# Design review: a minibinder for a DUF2384 domain-containing protein

The target is a DUF2384 domain-containing protein from Actinomycetes, and the binder is a 66-residue minibinder. All structures and binding effects here are computed estimates that await experimental confirmation.

Target sequence: MTSEDLLRLLESHWTTVITGLDDDDLGQLARSLREMKEEAAAENPPGVARAVRRLRRTLSALPPDHPVSEELGGHRYASGTHELPSLTTIDAVIDVLGTPPPDPGELLRAARLRLLAAPALTEAEHAALHHGPDTPACLIGLRDPEHGIRYPRFQFKAGTAEPLPVVRRINELLRADRDPWGAADWWLGGNRWLGGVPADLLGIVPDDDLEHAAAELVGAF

Starting binder: DILEYFSDLGLELFAYFVVYVIKNNDDDDDDDDNEKLFKEFIEEYKDYLGELTIEALKKLYEKFFK

Co-folded model of the target and the binder:
Amino acid sequence: MTSEDLLRLLESHWTTVITGLDDDDLGQLARSLREMKEEAAAENPPGVARAVRRLRRTLSALPPDHPVSEELGGHRYASGTHELPSLTTIDAVIDVLGTPPPDPGELLRAARLRLLAAPALTEAEHAALHHGPDTPACLIGLRDPEHGIRYPRFQFKAGTAEPLPVVRRINELLRADRDPWGAADWWLGGNRWLGGVPADLLGIVPDDDLEHAAAELVGAF
Amino acid sequence: DILEYFSDLGLELFAYFVVYVIKNNDDDDDDDDNEKLFKEFIEEYKDYLGELTIEALKKLYEKFFK
């Protein structure tokens, strides 16, 4: 593991690092990073190595089961690595370490706002287009405290309030009737196996691929 | 890898939970308390979490703590 690799590891896990260290350890972490930047700018590999050792010592305050501790333990840091890290990478880590972590309430509020920003039918628009006595139980409706229920538009055939057949099947797998926000998050968030946002892939990838991704998630439970 | 199918929210909440465990277990170093802390975390936010998100968090807990 190079010093660049260590810095990228810290950047990837910044939330858990800054909340897993006390203020004194965070101060030491920040000082070590600033020292590393100065020594890298001076093109001084021994100085960078010293800063890396101080950084690792500060990170040893994290528990051994912490993601950073496991990655460091599983991929032994070879002594004698003298490559200089990128000044841009050092600055990126310094910047994220100054950002306070969001609490779960803030994460949930931000996720709901993101989901409500998707194109949607209002309750009135859905009522005007909907024929028949009942709204399908599989339909995702997101209650916005200020604007009432929003029905994400991806669910429907164009110009209608009729859900696409694949959307009905997937929403039943996800139990959208019990967790409309969780189901919406699955459709509108990133999906690594599909390589994109599931709602954006409707009509682009085979319906079977979308169903497979949903079934694999649910089958893991 | 099952993580490829998870949405971003479950992974973000779980990362926060890992930090919560670390901060609340430093006094005694008792791994048996991790399950208690996980249940308390879920209970504290259950009115804001739906079933799909809770099941994802439970699966992540089993993967990383068992």

The binder's N-terminal loop lies along target Arg192, Trp193 and the helix bearing Leu217. Its first two helices meet the target around Pro104 and Leu108, while its third rests against target Asp179 and Phe221. Each round alters the current lead, initially this design, and only replacements that produce a new lead carry forward.

## The helical faces and N-terminal loop

Round 1, Leu9Tyr+Leu52Arg, is computed to bind far more weakly. Binder Leu9 ordinarily touches target Leu108 and Asp185, and binder Leu52 sits among target Leu174, Asp179, Gly182 and Phe221. The variant has no reliable pose. Added bulk or buried charge could be responsible, but their effects cannot be separated.

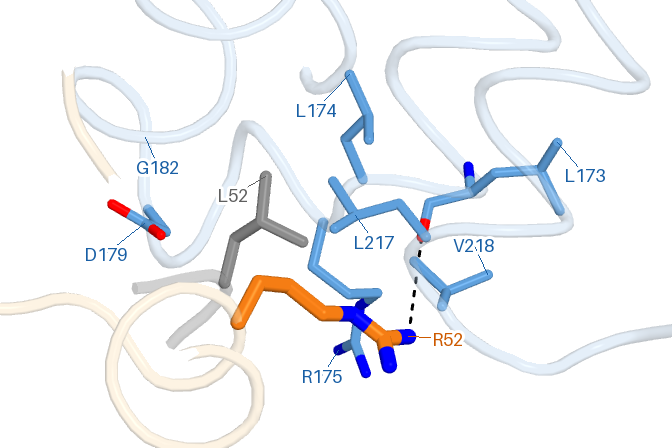
Leu52Arg near target Leu174, Asp179 and Gly182, with the old side chain gray, the new one orange and target residues blue. Throughout, dashed lines are the polar contacts of just the one model drawn; the text goes by what most predictions agree on, which may be fewer bonds.

Round 2 builds Tyr5Met from the current lead and yields a weaker predicted binder. The tyrosine hydrogen-bonds to target Trp193 and nestles against it and target Ala213, Glu216 and Leu217. With methionine the binder cannot be placed confidently, suggesting that a flexible chain substitutes poorly for the ring.

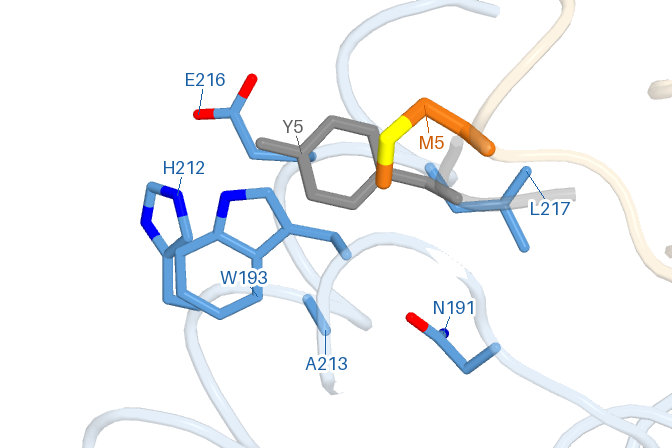
Tyr5Met laid onto the earlier pose, among target Trp193, Ala213, Glu216 and Leu217.

In round 3, one would expect Phe6Tyr+Glu55Ile to bind about as tightly as the current lead. The pose shifts: the ring at binder position 6 moves from target Leu217 to Gly190 and Arg192, while position 55 leaves target Phe221 and only grazes Leu217. Gains and losses elsewhere may balance out.

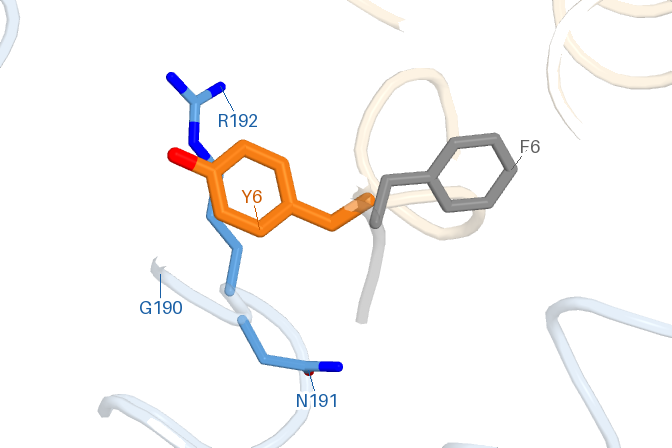
Phe6Tyr near target Gly190 and Arg192, with the old binder laid onto the new pose.

When Val19Ile+Tyr45Asn goes into the binder in round 4, predicted affinity roughly holds. In a shifted pose, binder position 19 trades target Thr19 for a faint touch on Gly98. Binder Asn45 still meets target Pro104, so that contact does not appear to require a ring.

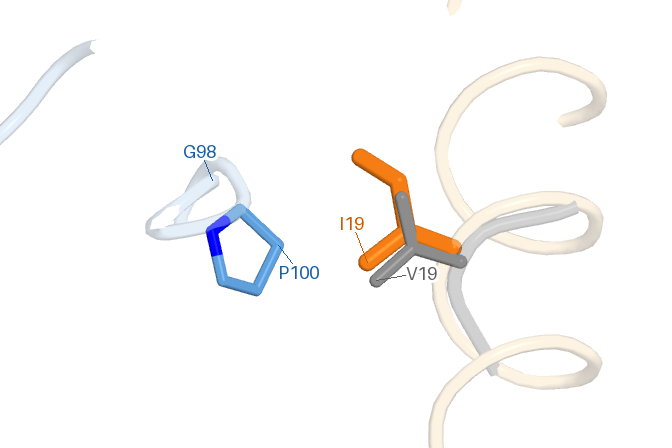
Val19Ile near target Gly98 and Pro100, with the old binder laid onto the new pose.

Round 5 considers Tyr5Phe, which leaves modelled binding about the same. The hydrogen bond to target Trp193 disappears, but the ring keeps all its packing partners. Taken with the methionine result, this suggests that the ring matters more than the hydroxyl.

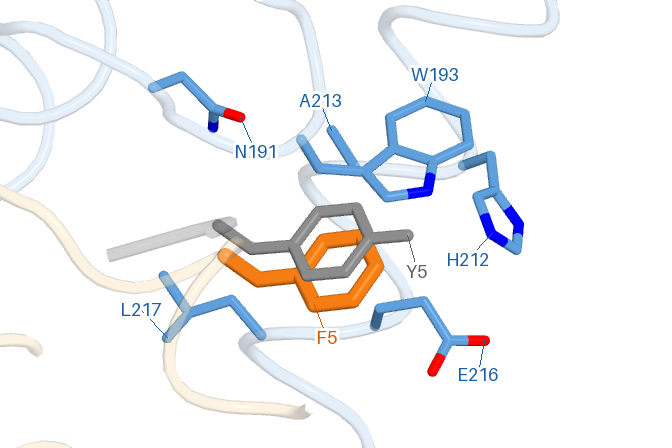
Tyr5Phe among target Trp193, Ala213, Glu216 and Leu217.

## The first and third helices

For Tyr16Trp, round 6 computes tighter binding. The larger ring keeps contact with target Asp103 and Pro104 and also reaches Pro101. Prolines offer good nonpolar surfaces for aromatic rings, which plausibly explains the gain. This variant becomes the current lead.

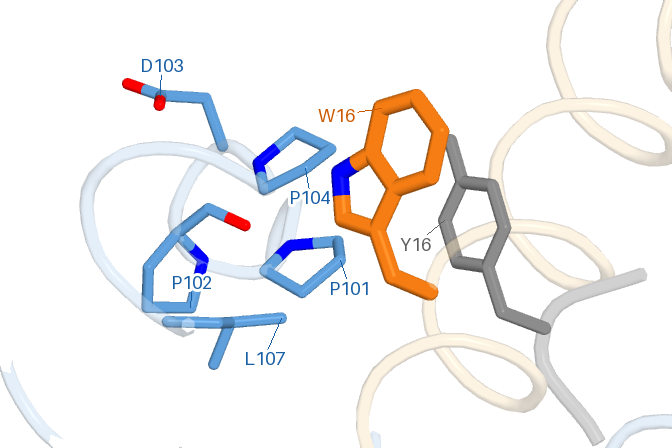
Tyr16Trp beside target Pro101, Asp103 and Pro104.

Built from that lead, the Glu55Asp variant of round 7 is predicted to be neither clearly stronger nor weaker. The shorter acid still rests on target Phe221, so the extra length seems dispensable.

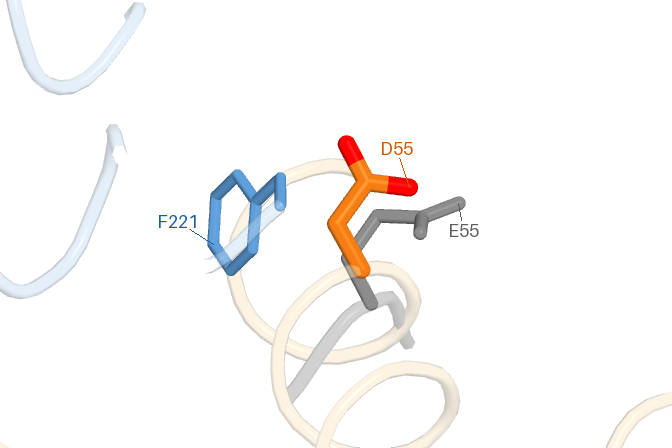
Glu55Asp beside target Phe221.

In round 8, Asp8His is expected to bind about as tightly as the current lead. A hydrogen bond to the backbone of target Gly190 gives way to one from the binder's backbone to target Asp185, along with packing against target Gly189. The exchange appears even.

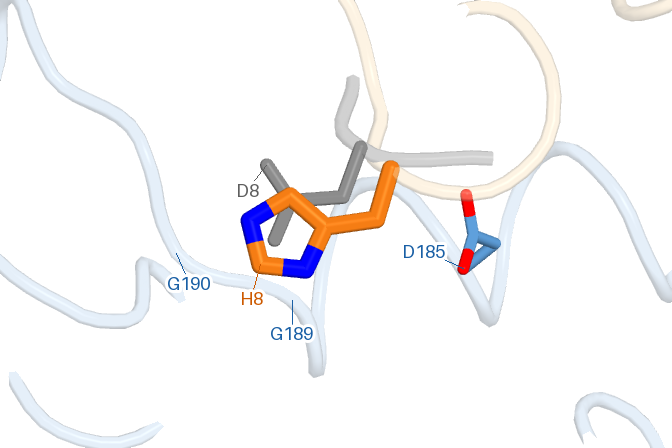
Asp8His near target Asp185, Gly189 and Gly190.

With Ala56Tyr in round 9, predicted affinity falls. Alanine touches target Phe221, whereas tyrosine reaches target Leu217 as well. The added contact does not explain the loss, though a large ring may fit awkwardly here.

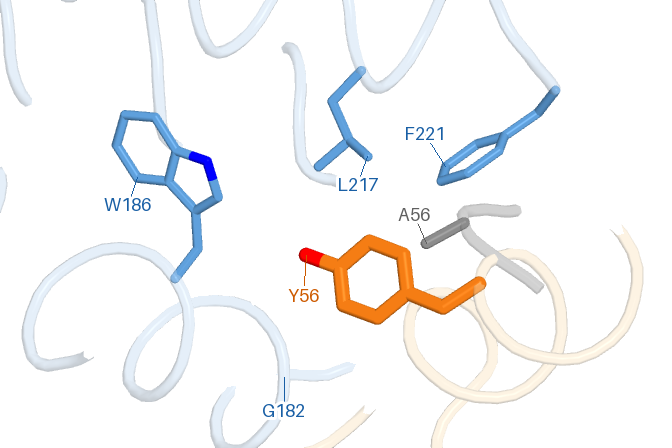
Ala56Tyr near target Trp186, Leu217 and Phe221.

Round 10 considers Glu12Asp+Leu49Met, which improves modelled binding. As the pose shifts, binder position 12 gives up a salt bridge with target Arg114 and settles against target Leu107. Binder Met49 touches target Leu108, as the leucine does. Neither replacement can be credited alone, and both enter the current lead.

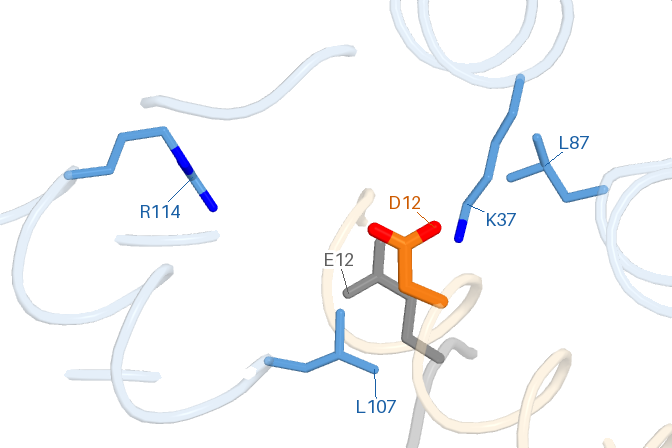
Glu12Asp near target Leu107 and Arg114.

## Around target Asp185 and Phe221

Round 11, Ser7Ala+Leu9Ala, gives far weaker computed binding. In the current lead, binder Ser7 hydrogen-bonds to target Asp185, and binder Leu9 fits against target Leu108, Ala111 and Asp185. The alanines remove a hydroxyl and nonpolar bulk together, and no dependable pose emerges. Either loss could matter.

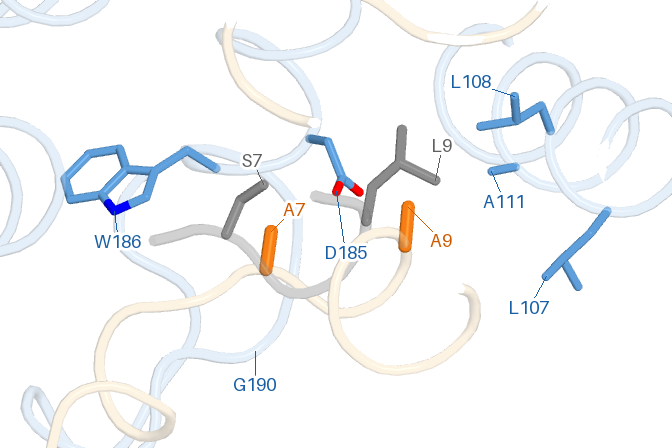
Ser7Ala+Leu9Ala near target Leu108, Ala111 and Asp185.

The Leu9Asp+Ala56Arg variant of round 12 is predicted to be a much weaker binder than the current lead. Its placement is uncertain, but the earlier pose would put an acid beside target Leu108 and Asp185, and a long cation against target Phe221. Charge burial, repulsion and crowding are all possible causes.

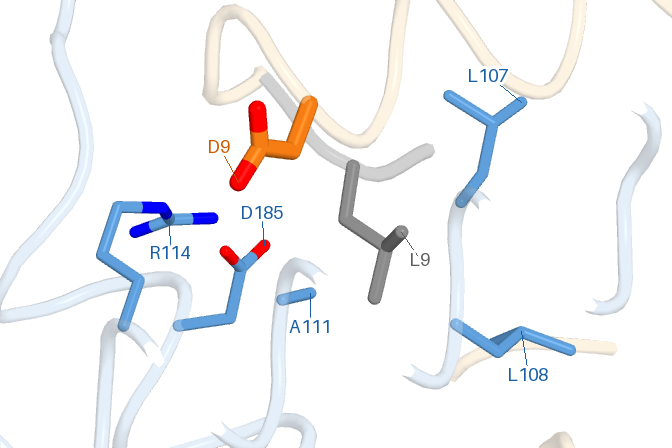
Leu9Asp laid onto the earlier pose, near target Leu108, Ala111 and Asp185.

## The N-terminal loop and start of the first helix

In round 13, one would expect Ile2Met to bind more tightly. The isoleucine rests on target Ala220, whereas methionine only brushes target Asp65. The benefit may be indirect: in the shifted pose, binder Asp8 forms a salt bridge with target Arg192, binder Leu9 reaches target Leu107, and binder Leu11 meets target Thr16. The replacement carries forward.

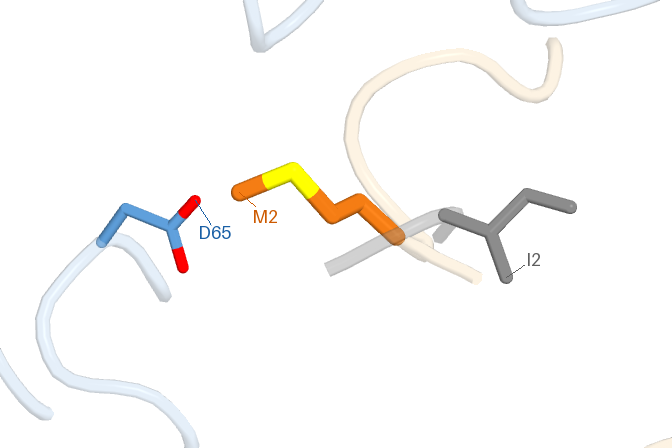
Ile2Met near target Asp65, with the old binder laid onto the new pose.

When Glu4Ile enters in round 14, predicted affinity falls sharply. Isoleucine still lies against target Arg192 and Trp193, but the backbone-to-backbone hydrogen bonds with them vanish. The pose shifts, and binder Asp8 loses its salt bridge. Branching close to the backbone may disturb the loop's alignment.

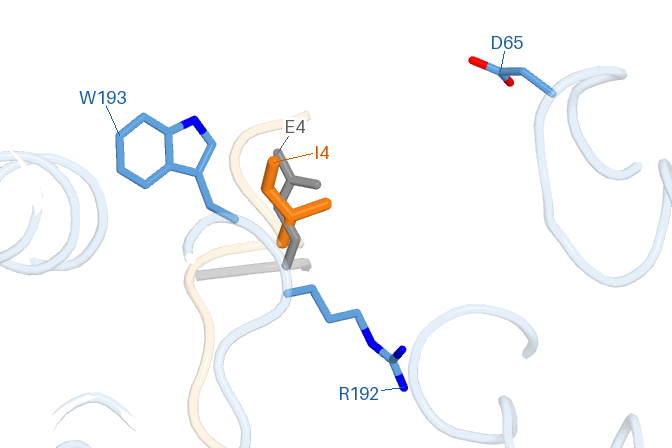
Glu4Ile beside target Asp65, Arg192 and Trp193.

Round 15 considers Glu4Gly, which greatly worsens modelled binding. Glycine keeps the backbone bond to target Arg192, but loses the bond to target Trp193 and the packing against both. Again the pose moves and binder Asp8 loses its salt bridge. Glutamate seems to support packing and backbone pairing together, which neither substitute manages.

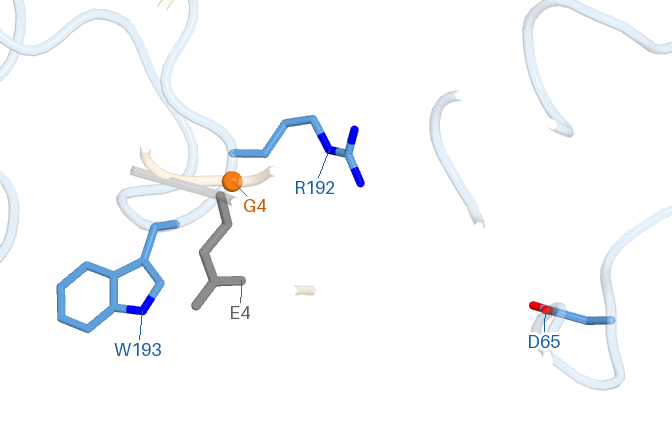
Glu4Gly beside target Asp65, Arg192 and Trp193.

For Gly10Gln, round 16 computes tighter binding. Glycine has no stable target contact, and glutamine only skims target Asp185 and Leu217. Elsewhere, binder Glu51 gains packing against target Arg178 and binder Lys59 bonds to the backbone of target Leu217, while binder Leu11 leaves target Thr16. Glutamine favors helices more than glycine does, so it may steady the first helix. It joins the current lead.

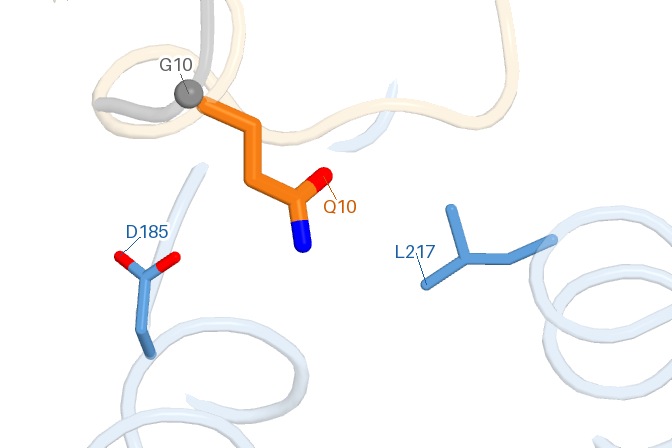
Gly10Gln near target Asp185 and Leu217.

Round 17 builds Ser7Ile from that lead and gives a weaker predicted binder. Isoleucine presses against target Asp185 and Trp186 but cannot supply serine's hydrogen bond to the aspartate. Despite some new contacts nearby, binder Glu4 loses its hold on target Arg192. A small polar residue appears better suited here.

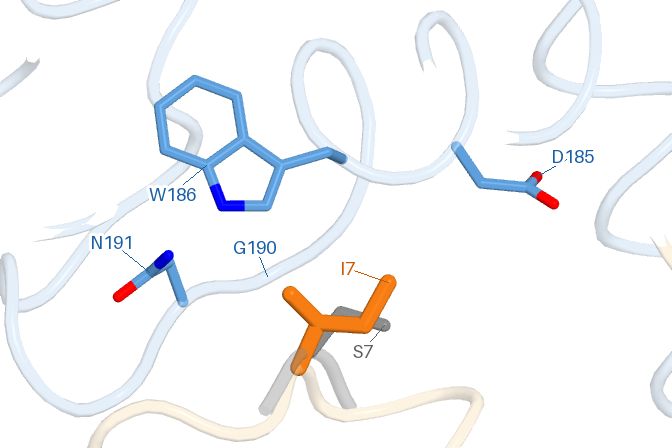
Ser7Ile near target Asp185, Trp186 and Gly190.

## The whole interface

The best design is the round 16 lead, Ile2Met+Gly10Gln+Glu12Asp+Tyr16Trp+Leu49Met. It is predicted to bind far better than the start, with a confidently modelled interface.

Final binder: DMLEYFSDLQLDLFAWFVVYVIKNNDDDDDDDDNEKLFKEFIEEYKDYMGELTIEALKKLYEKFFK

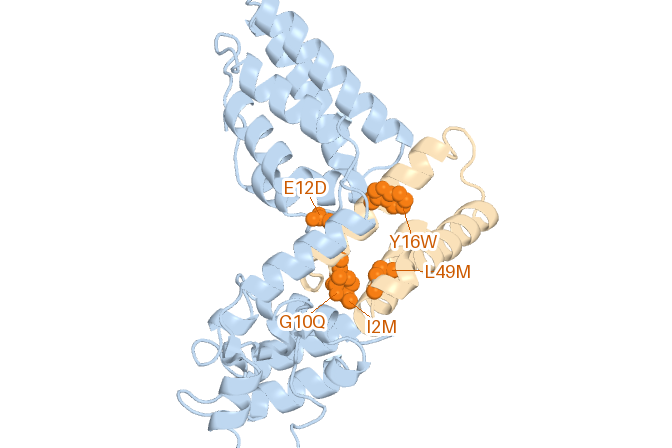
The final complex, with the target pale blue, the binder pale orange and side chains that differ from the start as orange spheres.

In the binder's N-terminal loop, the predictions favor Glu4 paired backbone to backbone with target Arg192 and Trp193, an aromatic ring at position 5, and a small hydrogen-bond donor at position 7 for target Asp185. Binder Met2 and Gln10 are also favored, apparently for indirect reasons.

Along the binder's helices, they favor tryptophan at position 16 against target Pro101 and Pro104, a small residue at position 56, and Asp12 combined with loop residue Met49. Binder Leu9 and Leu52 look like nonpolar anchors, although neither is tested alone. Binder positions 6, 8, 19, 45 and 55 tolerate the replacements tried.

The predictions argue against isoleucine or glycine at binder position 4, losing the ring at 5, and adding bulk at 7 or 56. With less certainty, they also discourage shrinking or enlarging binder Leu9, or putting a charge at either leucine anchor.